Engineer: A lone tryptophan sits on a strand in this site, with arginines, histidines and a tyrosine elsewhere on the same surface. The target is an ATPase from Burkholderiaceae, possibly just one domain of it.

Target: MRRKLHEPTVCPGCGAVFSAGRWQWIARPDGARERQCGACRRSAEKMPAGYLHIDGPFAAEHWTELLQLLRSREEQARTAHPMQRIMSIDTDGGATVITTTDVHLARNLGSALKSAYRGSLDLKYSPDAQLVRAHWRR

Starting minibinder: QNKSLDELGKEFQEKMEEAKKERDYAKLRQILKDVARELLAQFGNRFDKDEYEYLKFFANQDDDEEDLEDFDPESEEDVVMEFMRRIQ

The predicted pose of the binder on its target:
Amino acid sequence: MRRKLHEPTVCPGCGAVFSAGRWQWIARPDGARERQCGACRRSAEKMPAGYLHIDGPFAAEHWTELLQLLRSREEQARTAHPMQRIMSIDTDGGATVITTTDVHLARNLGSALKSAYRGSLDLKYSPDAQLVRAHWRR
Amino acid sequence: QNKSLDELGKEFQEKMEEAKKERDYAKLRQILKDVARELLAQFGNRFDKDEYEYLKFFANQDDDEEDLEDFDPESEEDVVMEFMRRIQ
Repeated sequence: MRRKLHEPTVCPGCGAVFSAGRWQWIARPDGARERQCGACRRSAEKMPAGYLHIDGPFAAEHWTELLQLLRSREEQARTAHPMQRIMSIDTDGGATVITTTDVHLARNLGSALKSAYRGSLDLKYSPDAQLVRAHWRR
Repeated sequence: QNKSLDELGKEFQEKMEEAKKERDYAKLRQILKDVARELLAQFGNRFDKDEYEYLKFFANQDDDEEDLEDFDPESEEDVVMEFMRRIQ
């Protein structure tokens, strides 16, 4: 039971509540304990769980459109799963690196790009590091 | 003990529901890993290379760390259910 999180627990940084076995966006319940959630901790400590690399001539030319898709999918993911967030987006020379607080979000964003725009997607998984790297190119 | 994919799916969901009622999150993580191993062992040839490697990633997650703030069992359950649905 060392992995049991008190219910209810609220993250003071983002307001997400752990209750009924999951993190969710609900009003802070009476008696909630405070504990920083993993997403806020990873963001504060700059410890990504996922990386999405984006490059190629299409990506450089259509970046604003791609970013709108990525933000829309993050919004959908974050609503259902509060621990899934983009941490940073860094663009240099037409190539972009996105970091995420959650391994599954990085994969899902890469898959969304592949589904919407084709191109090539490469996925690397590091279980020892609990880390996912996605690379989408078009 | 070879199971059909539908039997595996039903057993998985029943185990997850019971573990959620018990609020036993170590058990939830173990159920997810066991199902990923079963999918690889019995249905591995139905997955493409990326899906196969992702299931291996699931099956080999480190259990020895206290990572209560990072654990999102519903998100991980959704991933496994999506993979099972895709190979139906």

Analyst: Every structure and binding effect here is calculated, not measured. Each mutant carries swaps in the binder and is compared with the reference, the best design so far. Initially, the binder's third helix lies against target Tyr125, while its acidic fourth helix faces target Arg35, Arg41 and Arg42.

Engineer: With arginine 23 to asparagine, glutamate 53 to serine and aspartate 78 to glutamine, what would you anticipate?

Analyst: A predicted decline. In the reference, loop residue Arg23 forms a salt bridge with target Glu7, Glu53 leans on target Tyr125, and Asp78 hydrogen-bonds to target His81. The mutant cannot be placed reliably, so its contacts offer no explanation.

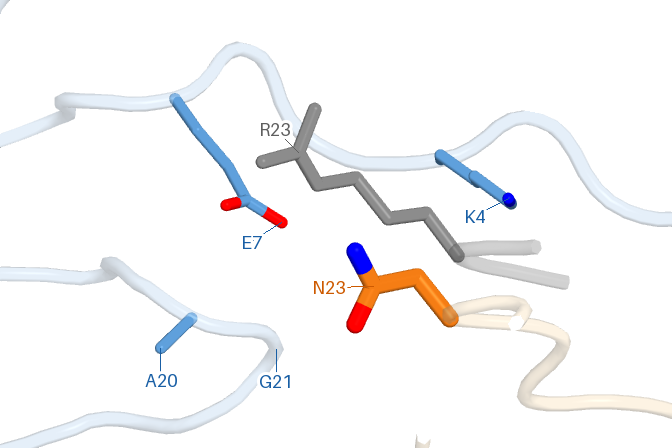
Arginine 23 to asparagine near target Lys4 and Glu7, with the old side chain gray, the new orange and target residues blue. Dashes in these pictures mark polar contacts in a single prediction; some don't hold up in repeat predictions, and the text doesn't count them.

Engineer: I'm tempted to drop aspartate 70 to phenylalanine. Would I miss a better binder?

Analyst: Yes, it is predicted to bind better and becomes the reference. This fourth-helix position trades salt bridges with target Arg41 and Arg42 for a ring nestled among target Gly38, Ala39, Arg42, Met83, Thr101 and Asp102. That partly nonpolar patch, with its own acid, probably prefers an uncharged occupant.

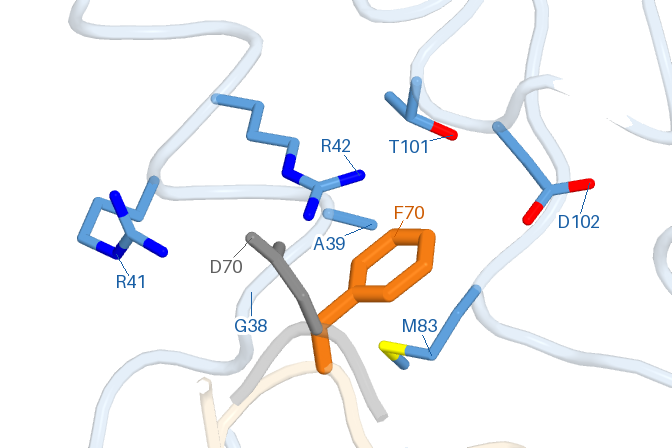
Aspartate 70 to phenylalanine among target Gly38, Arg41, Arg42, Met83 and Asp102.

Engineer: True or false: glycine 9 to alanine with glutamate 53 to serine weakens binding.

Analyst: True, as modelled. First-helix position 9 stays clear of the target, and Ser53 still touches target Tyr125. Binder Phe70 loses target Ala39 and Met83, which may matter, but neither swap can be singled out.

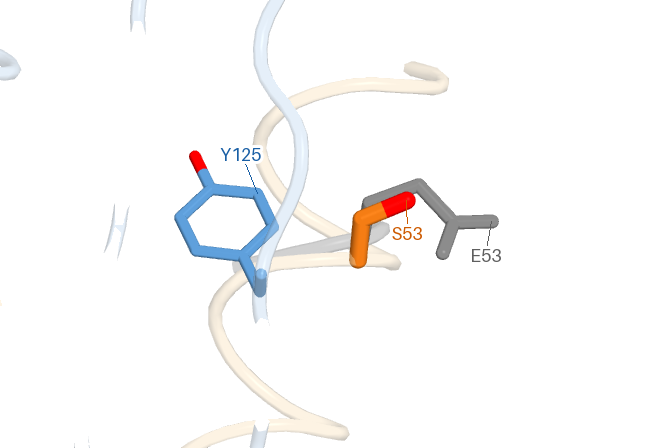
Glutamate 53 to serine beside target Tyr125.

Engineer: Tell me plainly whether phenylalanine 70 to tyrosine helps or harms.

Analyst: Neither, by prediction, so Phe70 stays. Tyrosine keeps target Gly38 and Arg42, leaves Met83 and its neighbours, and hydrogen-bonds to Arg41. The new polar contact may offset the lost packing.

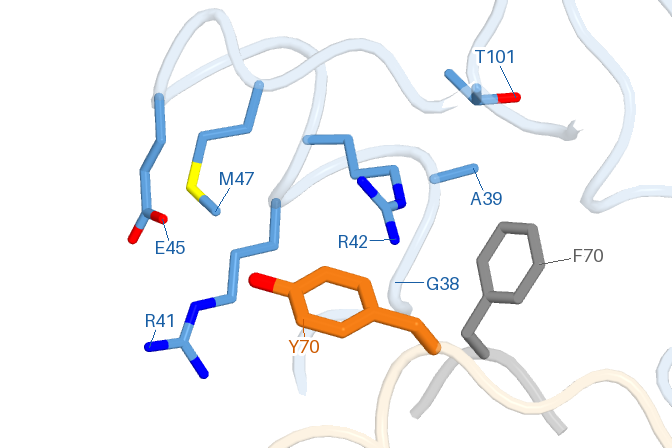
Phenylalanine 70 to tyrosine near target Gly38, Arg41 and Arg42.

Engineer: Suppose phenylalanine 70 to glutamine were present. Would binding be poorer?

Analyst: No, it is expected to be about as good, leaving the reference unchanged. Glutamine still touches target Gly38 and Met83, and hydrogen-bonds to Arg42 and the Thr101 backbone. Apparently a neutral side chain with enough reach can replace the ring.

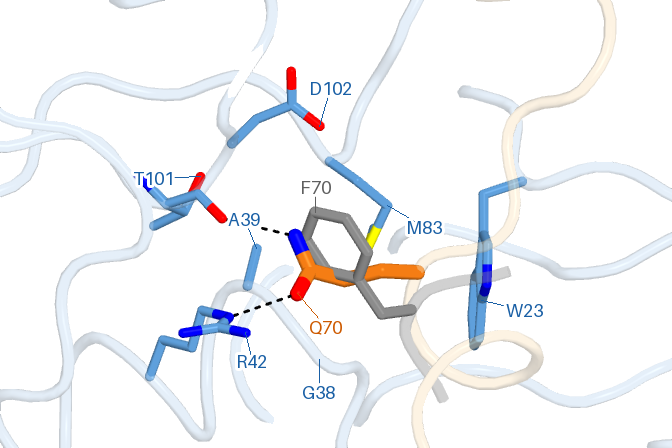
Phenylalanine 70 to glutamine near target Gly38, Arg42, Met83 and Thr101.

Engineer: True or false: aspartate 50 to phenylalanine with asparagine 60 to tryptophan outperforms the reference.

Analyst: False, it is predicted to underperform. On the third helix, Phe50 spreads across target Leu123, Lys124, Tyr125 and Val132, but forfeits aspartate's salt bridge to Arg107 and hydrogen bond to Tyr125. Trp60 loses asparagine's contact with target Pro127, and the binder moves. Added bulk seems a poor substitute for those interactions.

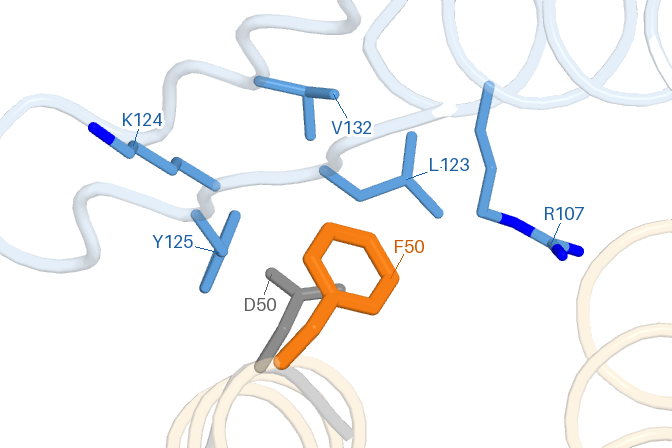
Aspartate 50 to phenylalanine near target Arg107, Leu123 and Tyr125, with the old binder overlaid on the new pose.

Engineer: What would you expect from arginine 23 to histidine, phenylalanine 58 to leucine and aspartate 67 to serine?

Analyst: A large predicted improvement, making this the reference. His23 gives up the salt bridge to target Glu7 and only grazes Ala20. Ser67 gives up those to target Arg41 and Arg42, and position 58 has no lasting contact either way. The binder resettles, with its Glu69 hydrogen-bonding to target Trp23 and the Gly38 backbone. That new seating may explain the gain, though no single swap earns the credit.

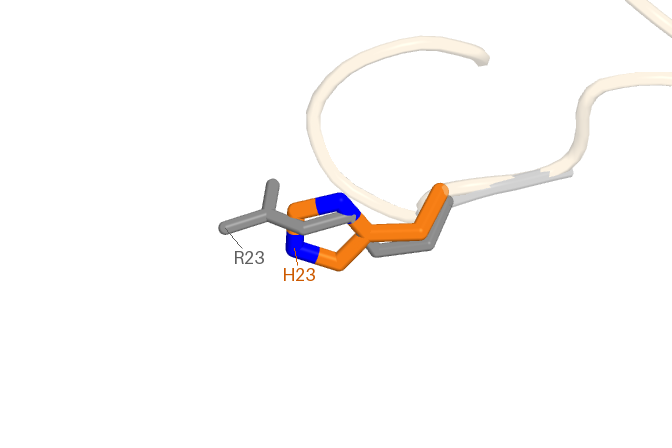
Arginine 23 to histidine, with the old binder overlaid on the new pose and no target residue close enough to draw.

Engineer: Would I miss a better binder by dropping glutamate 65 to lysine, glutamate 66 to lysine and phenylalanine 70 to leucine?

Analyst: No, predicted binding falls steeply. Of target Arg3, Lys4 and Leu5, position 65 keeps only Arg3. Lys66 exchanges a salt bridge with target Arg41 for contact with Met47, and Leu70 leaves the Met83 patch for Arg41 and Arg42. The binder shifts, plausibly because its new lysines face a positive surface.

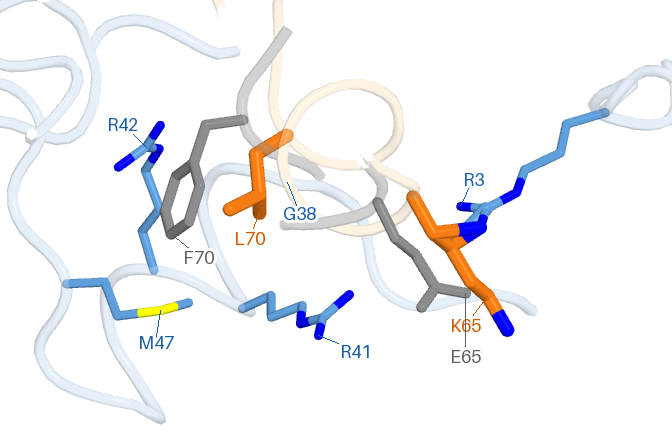
Phenylalanine 70 to leucine and glutamate 65 to lysine near target Arg3, Arg41 and Arg42, with the old binder overlaid on the new pose.

Engineer: True or false: tyrosine 25 to glutamate, aspartate 62 to tyrosine and phenylalanine 70 to glutamine together weaken binding.

Analyst: True, and greatly, in the prediction. Second-helix position 25 loses its hydrogen bond and packing with target Arg22, while loop position 62 stays unengaged. Gln70 now merely brushes target Arg42 and Asp102, among others. Its earlier tolerance may depend on the surrounding design.

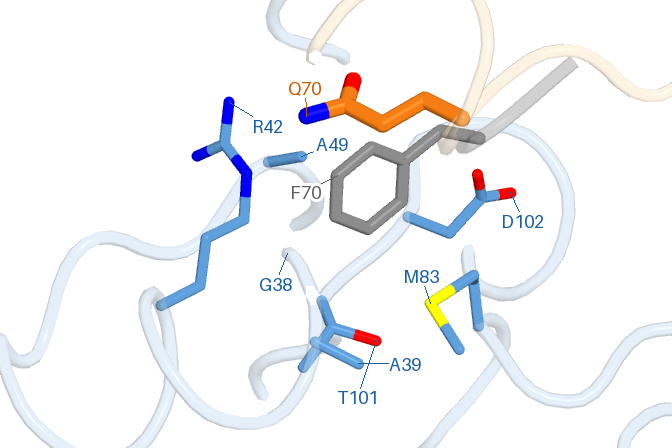
Phenylalanine 70 to glutamine near target Arg42, Met83 and Asp102.

Engineer: Does glutamate 69 to arginine help or harm?

Analyst: It harms predicted binding severely. This fourth-helix glutamate lies against target Trp23 and hydrogen-bonds to it and the Gly38 backbone. Arginine, a donor rather than an acceptor, pairs with target Glu45 instead. The binder shifts, and its Glu66 loses target Arg41. This lone swap suggests that Glu69 anchors the pose.

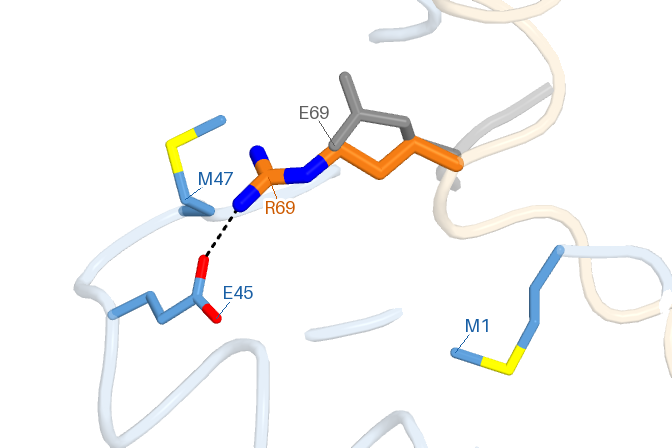
Glutamate 69 to arginine near target Glu45 and Met47, with the old binder overlaid on the new pose.

Engineer: Suppose we had phenylalanine 70 to asparagine and serine 75 to methionine. Would binding be poorer?

Analyst: Yes, much poorer, as computed. Asn70 replaces the ring's broad contact with a hydrogen bond to the target's Gly38 backbone. Fifth-helix Met75 keeps target His104 and adds His81, but binder Glu69 lets go of target Trp23 and Gly38. The losses around the fourth helix probably dominate.

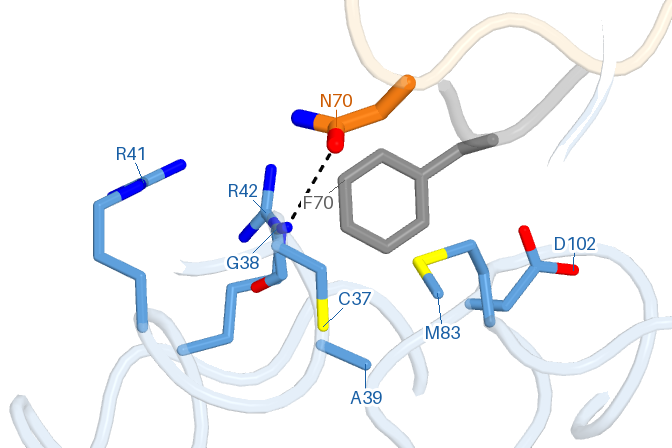
Phenylalanine 70 to asparagine near target Gly38, Arg42 and Met83.

Engineer: True or false: glutamate 65 to aspartate, glutamate 66 to tryptophan and serine 75 to alanine together beat the reference.

Analyst: False, they are predicted to fall far behind. Asp65 loses target Arg3, Lys4 and Leu5, Trp66 cannot keep the Arg41 salt bridge, and Ala75 only skims target His104 and its neighbours. The binder moves, so reach may matter here alongside charge.

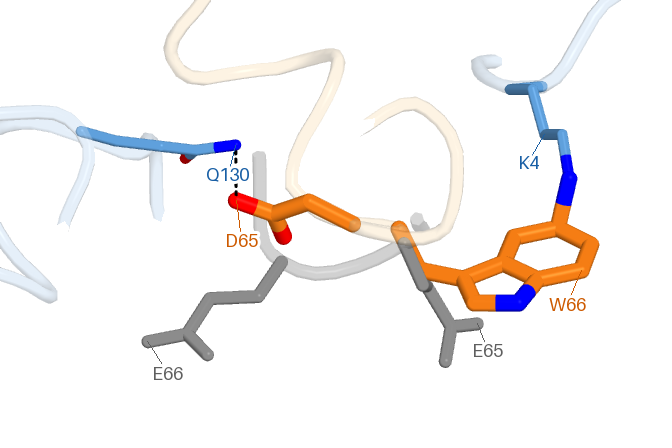
Glutamate 65 to aspartate and glutamate 66 to tryptophan near target Lys4 and Gln130, with the old binder overlaid on the new pose.

Engineer: What do you anticipate from aspartate 50 to glutamate with glutamate 53 to serine?

Analyst: A predicted improvement, and this becomes the reference. Position 50 remains near the like-charged target Asp122, but the longer glutamate touches Leu123 and hydrogen-bonds to its backbone. Ser53 trades contact with target Pro127 for a hydrogen bond to the Tyr125 backbone. The pair seems to suit this strand's exposed edge, although Ser53 also appears in earlier, weaker mutants.

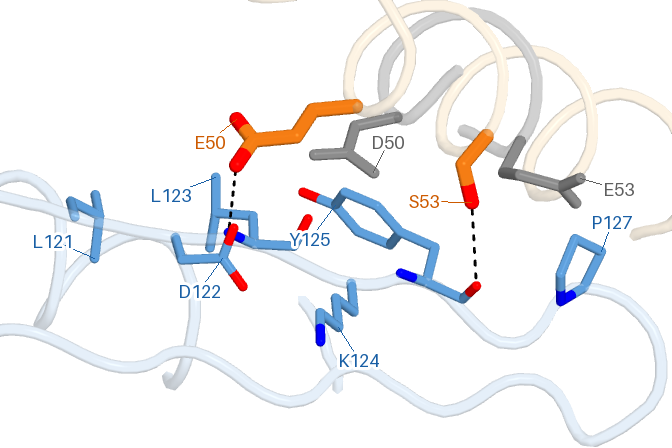
Aspartate 50 to glutamate and glutamate 53 to serine along target Asp122, Leu123 and Tyr125.

Engineer: I'm inclined to drop tyrosine 25 to phenylalanine, glutamine 30 to aspartate and aspartate 64 to threonine. Would I miss a better binder?

Analyst: No, modelled binding declines. Phe25 keeps target Arg22 but loses Gly21, Asp30 stays out of contact, and Thr64 just reaches target Arg2. The binder shifts and its Ser53 loses the bond to the target's Tyr125 backbone, a possible cost.

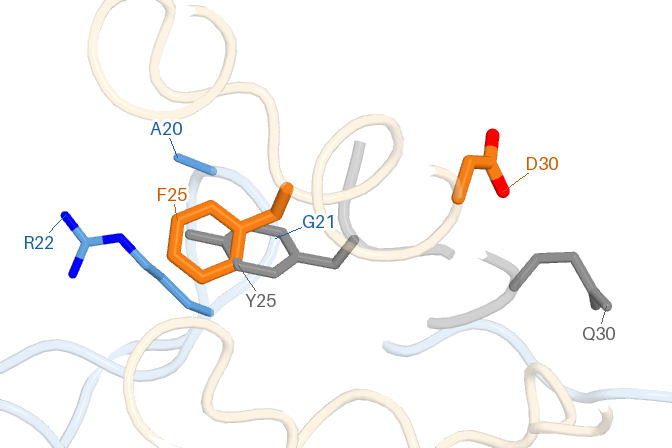
Tyrosine 25 to phenylalanine and glutamine 30 to aspartate, with target Ala20, Gly21 and Arg22.

Engineer: True or false: lysine 27 to aspartate weakens binding.

Analyst: False, predicted binding barely shifts, and the reference stands. Neither residue at this second-helix position engages the target. Binder Ser53 loses its backbone partner while Phe57 gains a hydrogen bond to target Gln130, so that loss can apparently be offset.

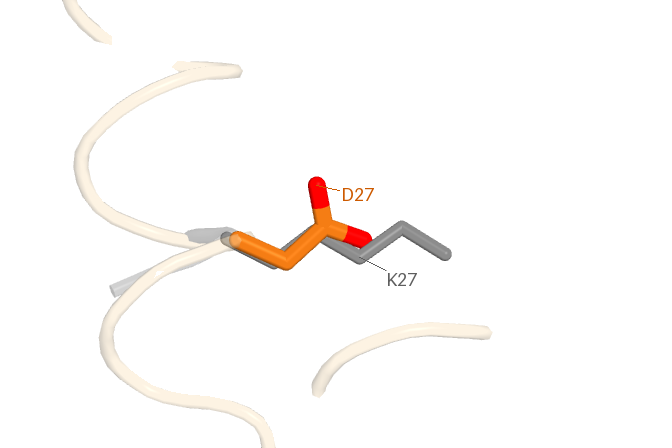
Lysine 27 to aspartate, with no target residue close enough to draw.

Engineer: Plainly, does tyrosine 25 to phenylalanine with aspartate 62 to proline help or harm?

Analyst: It harms predicted binding greatly. Position 25 moves from target Gly21 and Arg22 to Phe18, and Pro62 settles against target Gln130, which aspartate only grazes. The binder shifts, breaking Glu69's hydrogen bond to target Trp23. Either the missing hydroxyl or the stiffer loop could be responsible.

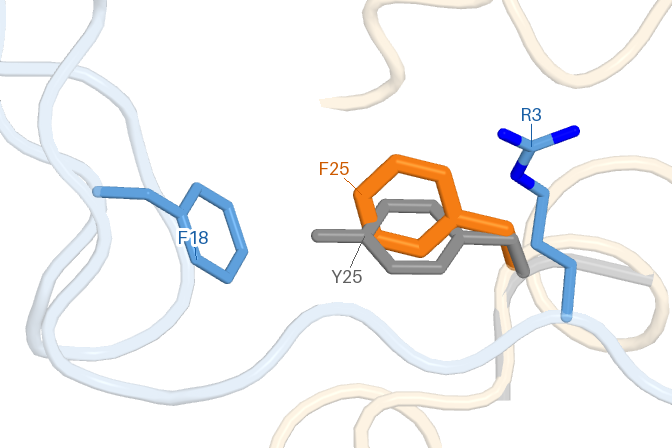
Tyrosine 25 to phenylalanine near target Arg3 and Phe18, with the old binder overlaid on the new pose.

Engineer: Suppose aspartate 24 to tyrosine, glutamate 50 to valine and leucine 68 to methionine were present. Poorer binding?

Analyst: Yes, by prediction. Tyr24 stays unengaged, and Met68 newly reaches target Lys4 and Phe18. Valine's side chain cannot hydrogen-bond to the target's Leu123 backbone and hardly meets Tyr125. Binder Ser53 and Phe57 also lose their hold on target Tyr125, suggesting that the third helix loosens.

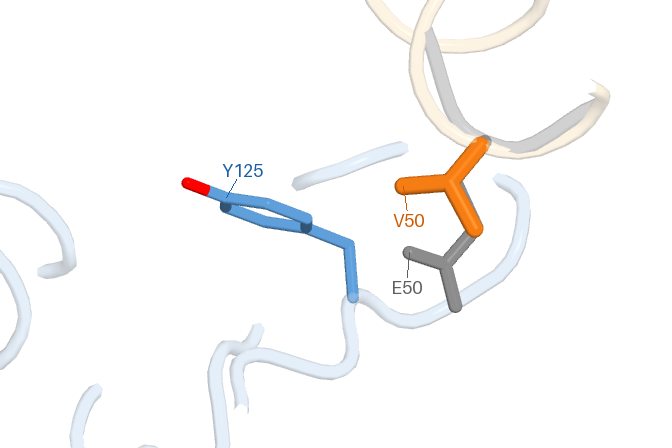
Glutamate 50 to valine beside target Tyr125, with the old binder overlaid on the new pose.

Engineer: Which design comes out best?

Analyst: The reference carrying His23, Glu50, Ser53, Leu58, Ser67 and Phe70. It has a confidently modelled interface and is predicted to bind far better than the start.

Its sequence: QNKSLDELGKEFQEKMEEAKKEHDYAKLRQILKDVARELLAQFGNRFDKEEYSYLKFLANQDDDEESLEFFDPESEEDVVMEFMRRIQ

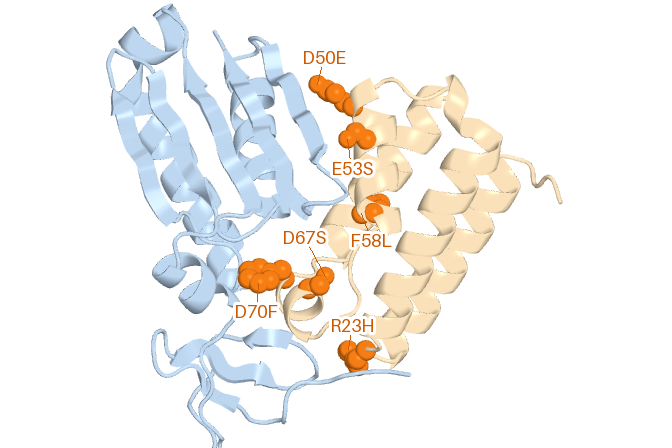
The final complex, with the target pale blue, the binder pale orange and changed side chains as orange spheres.

Engineer: What does this target want from a binder?

Analyst: The predictions favor an acidic fourth helix, with Glu65 meeting target Arg35, Glu66 meeting Arg41 and Arg42, and especially Glu69 holding Trp23 and the Gly38 backbone. Position 70 favors an uncharged side chain with reach: phenylalanine fills the target's Met83 patch, while tyrosine and glutamine match it in an earlier design.

On the third helix, they favor Glu50 and Ser53 together, bonding to the target's strand backbone, with Tyr54 and Phe57 against target Tyr125. They also favor keeping Tyr25 beside target Arg22.

They disfavor arginine at 69 and, judging only from combined swaps, lysines at 65 and 66, nonpolar residues at 50, and leucine or asparagine at 70. Salt bridges alone are a poor guide, since some of the predicted gains come with giving them up.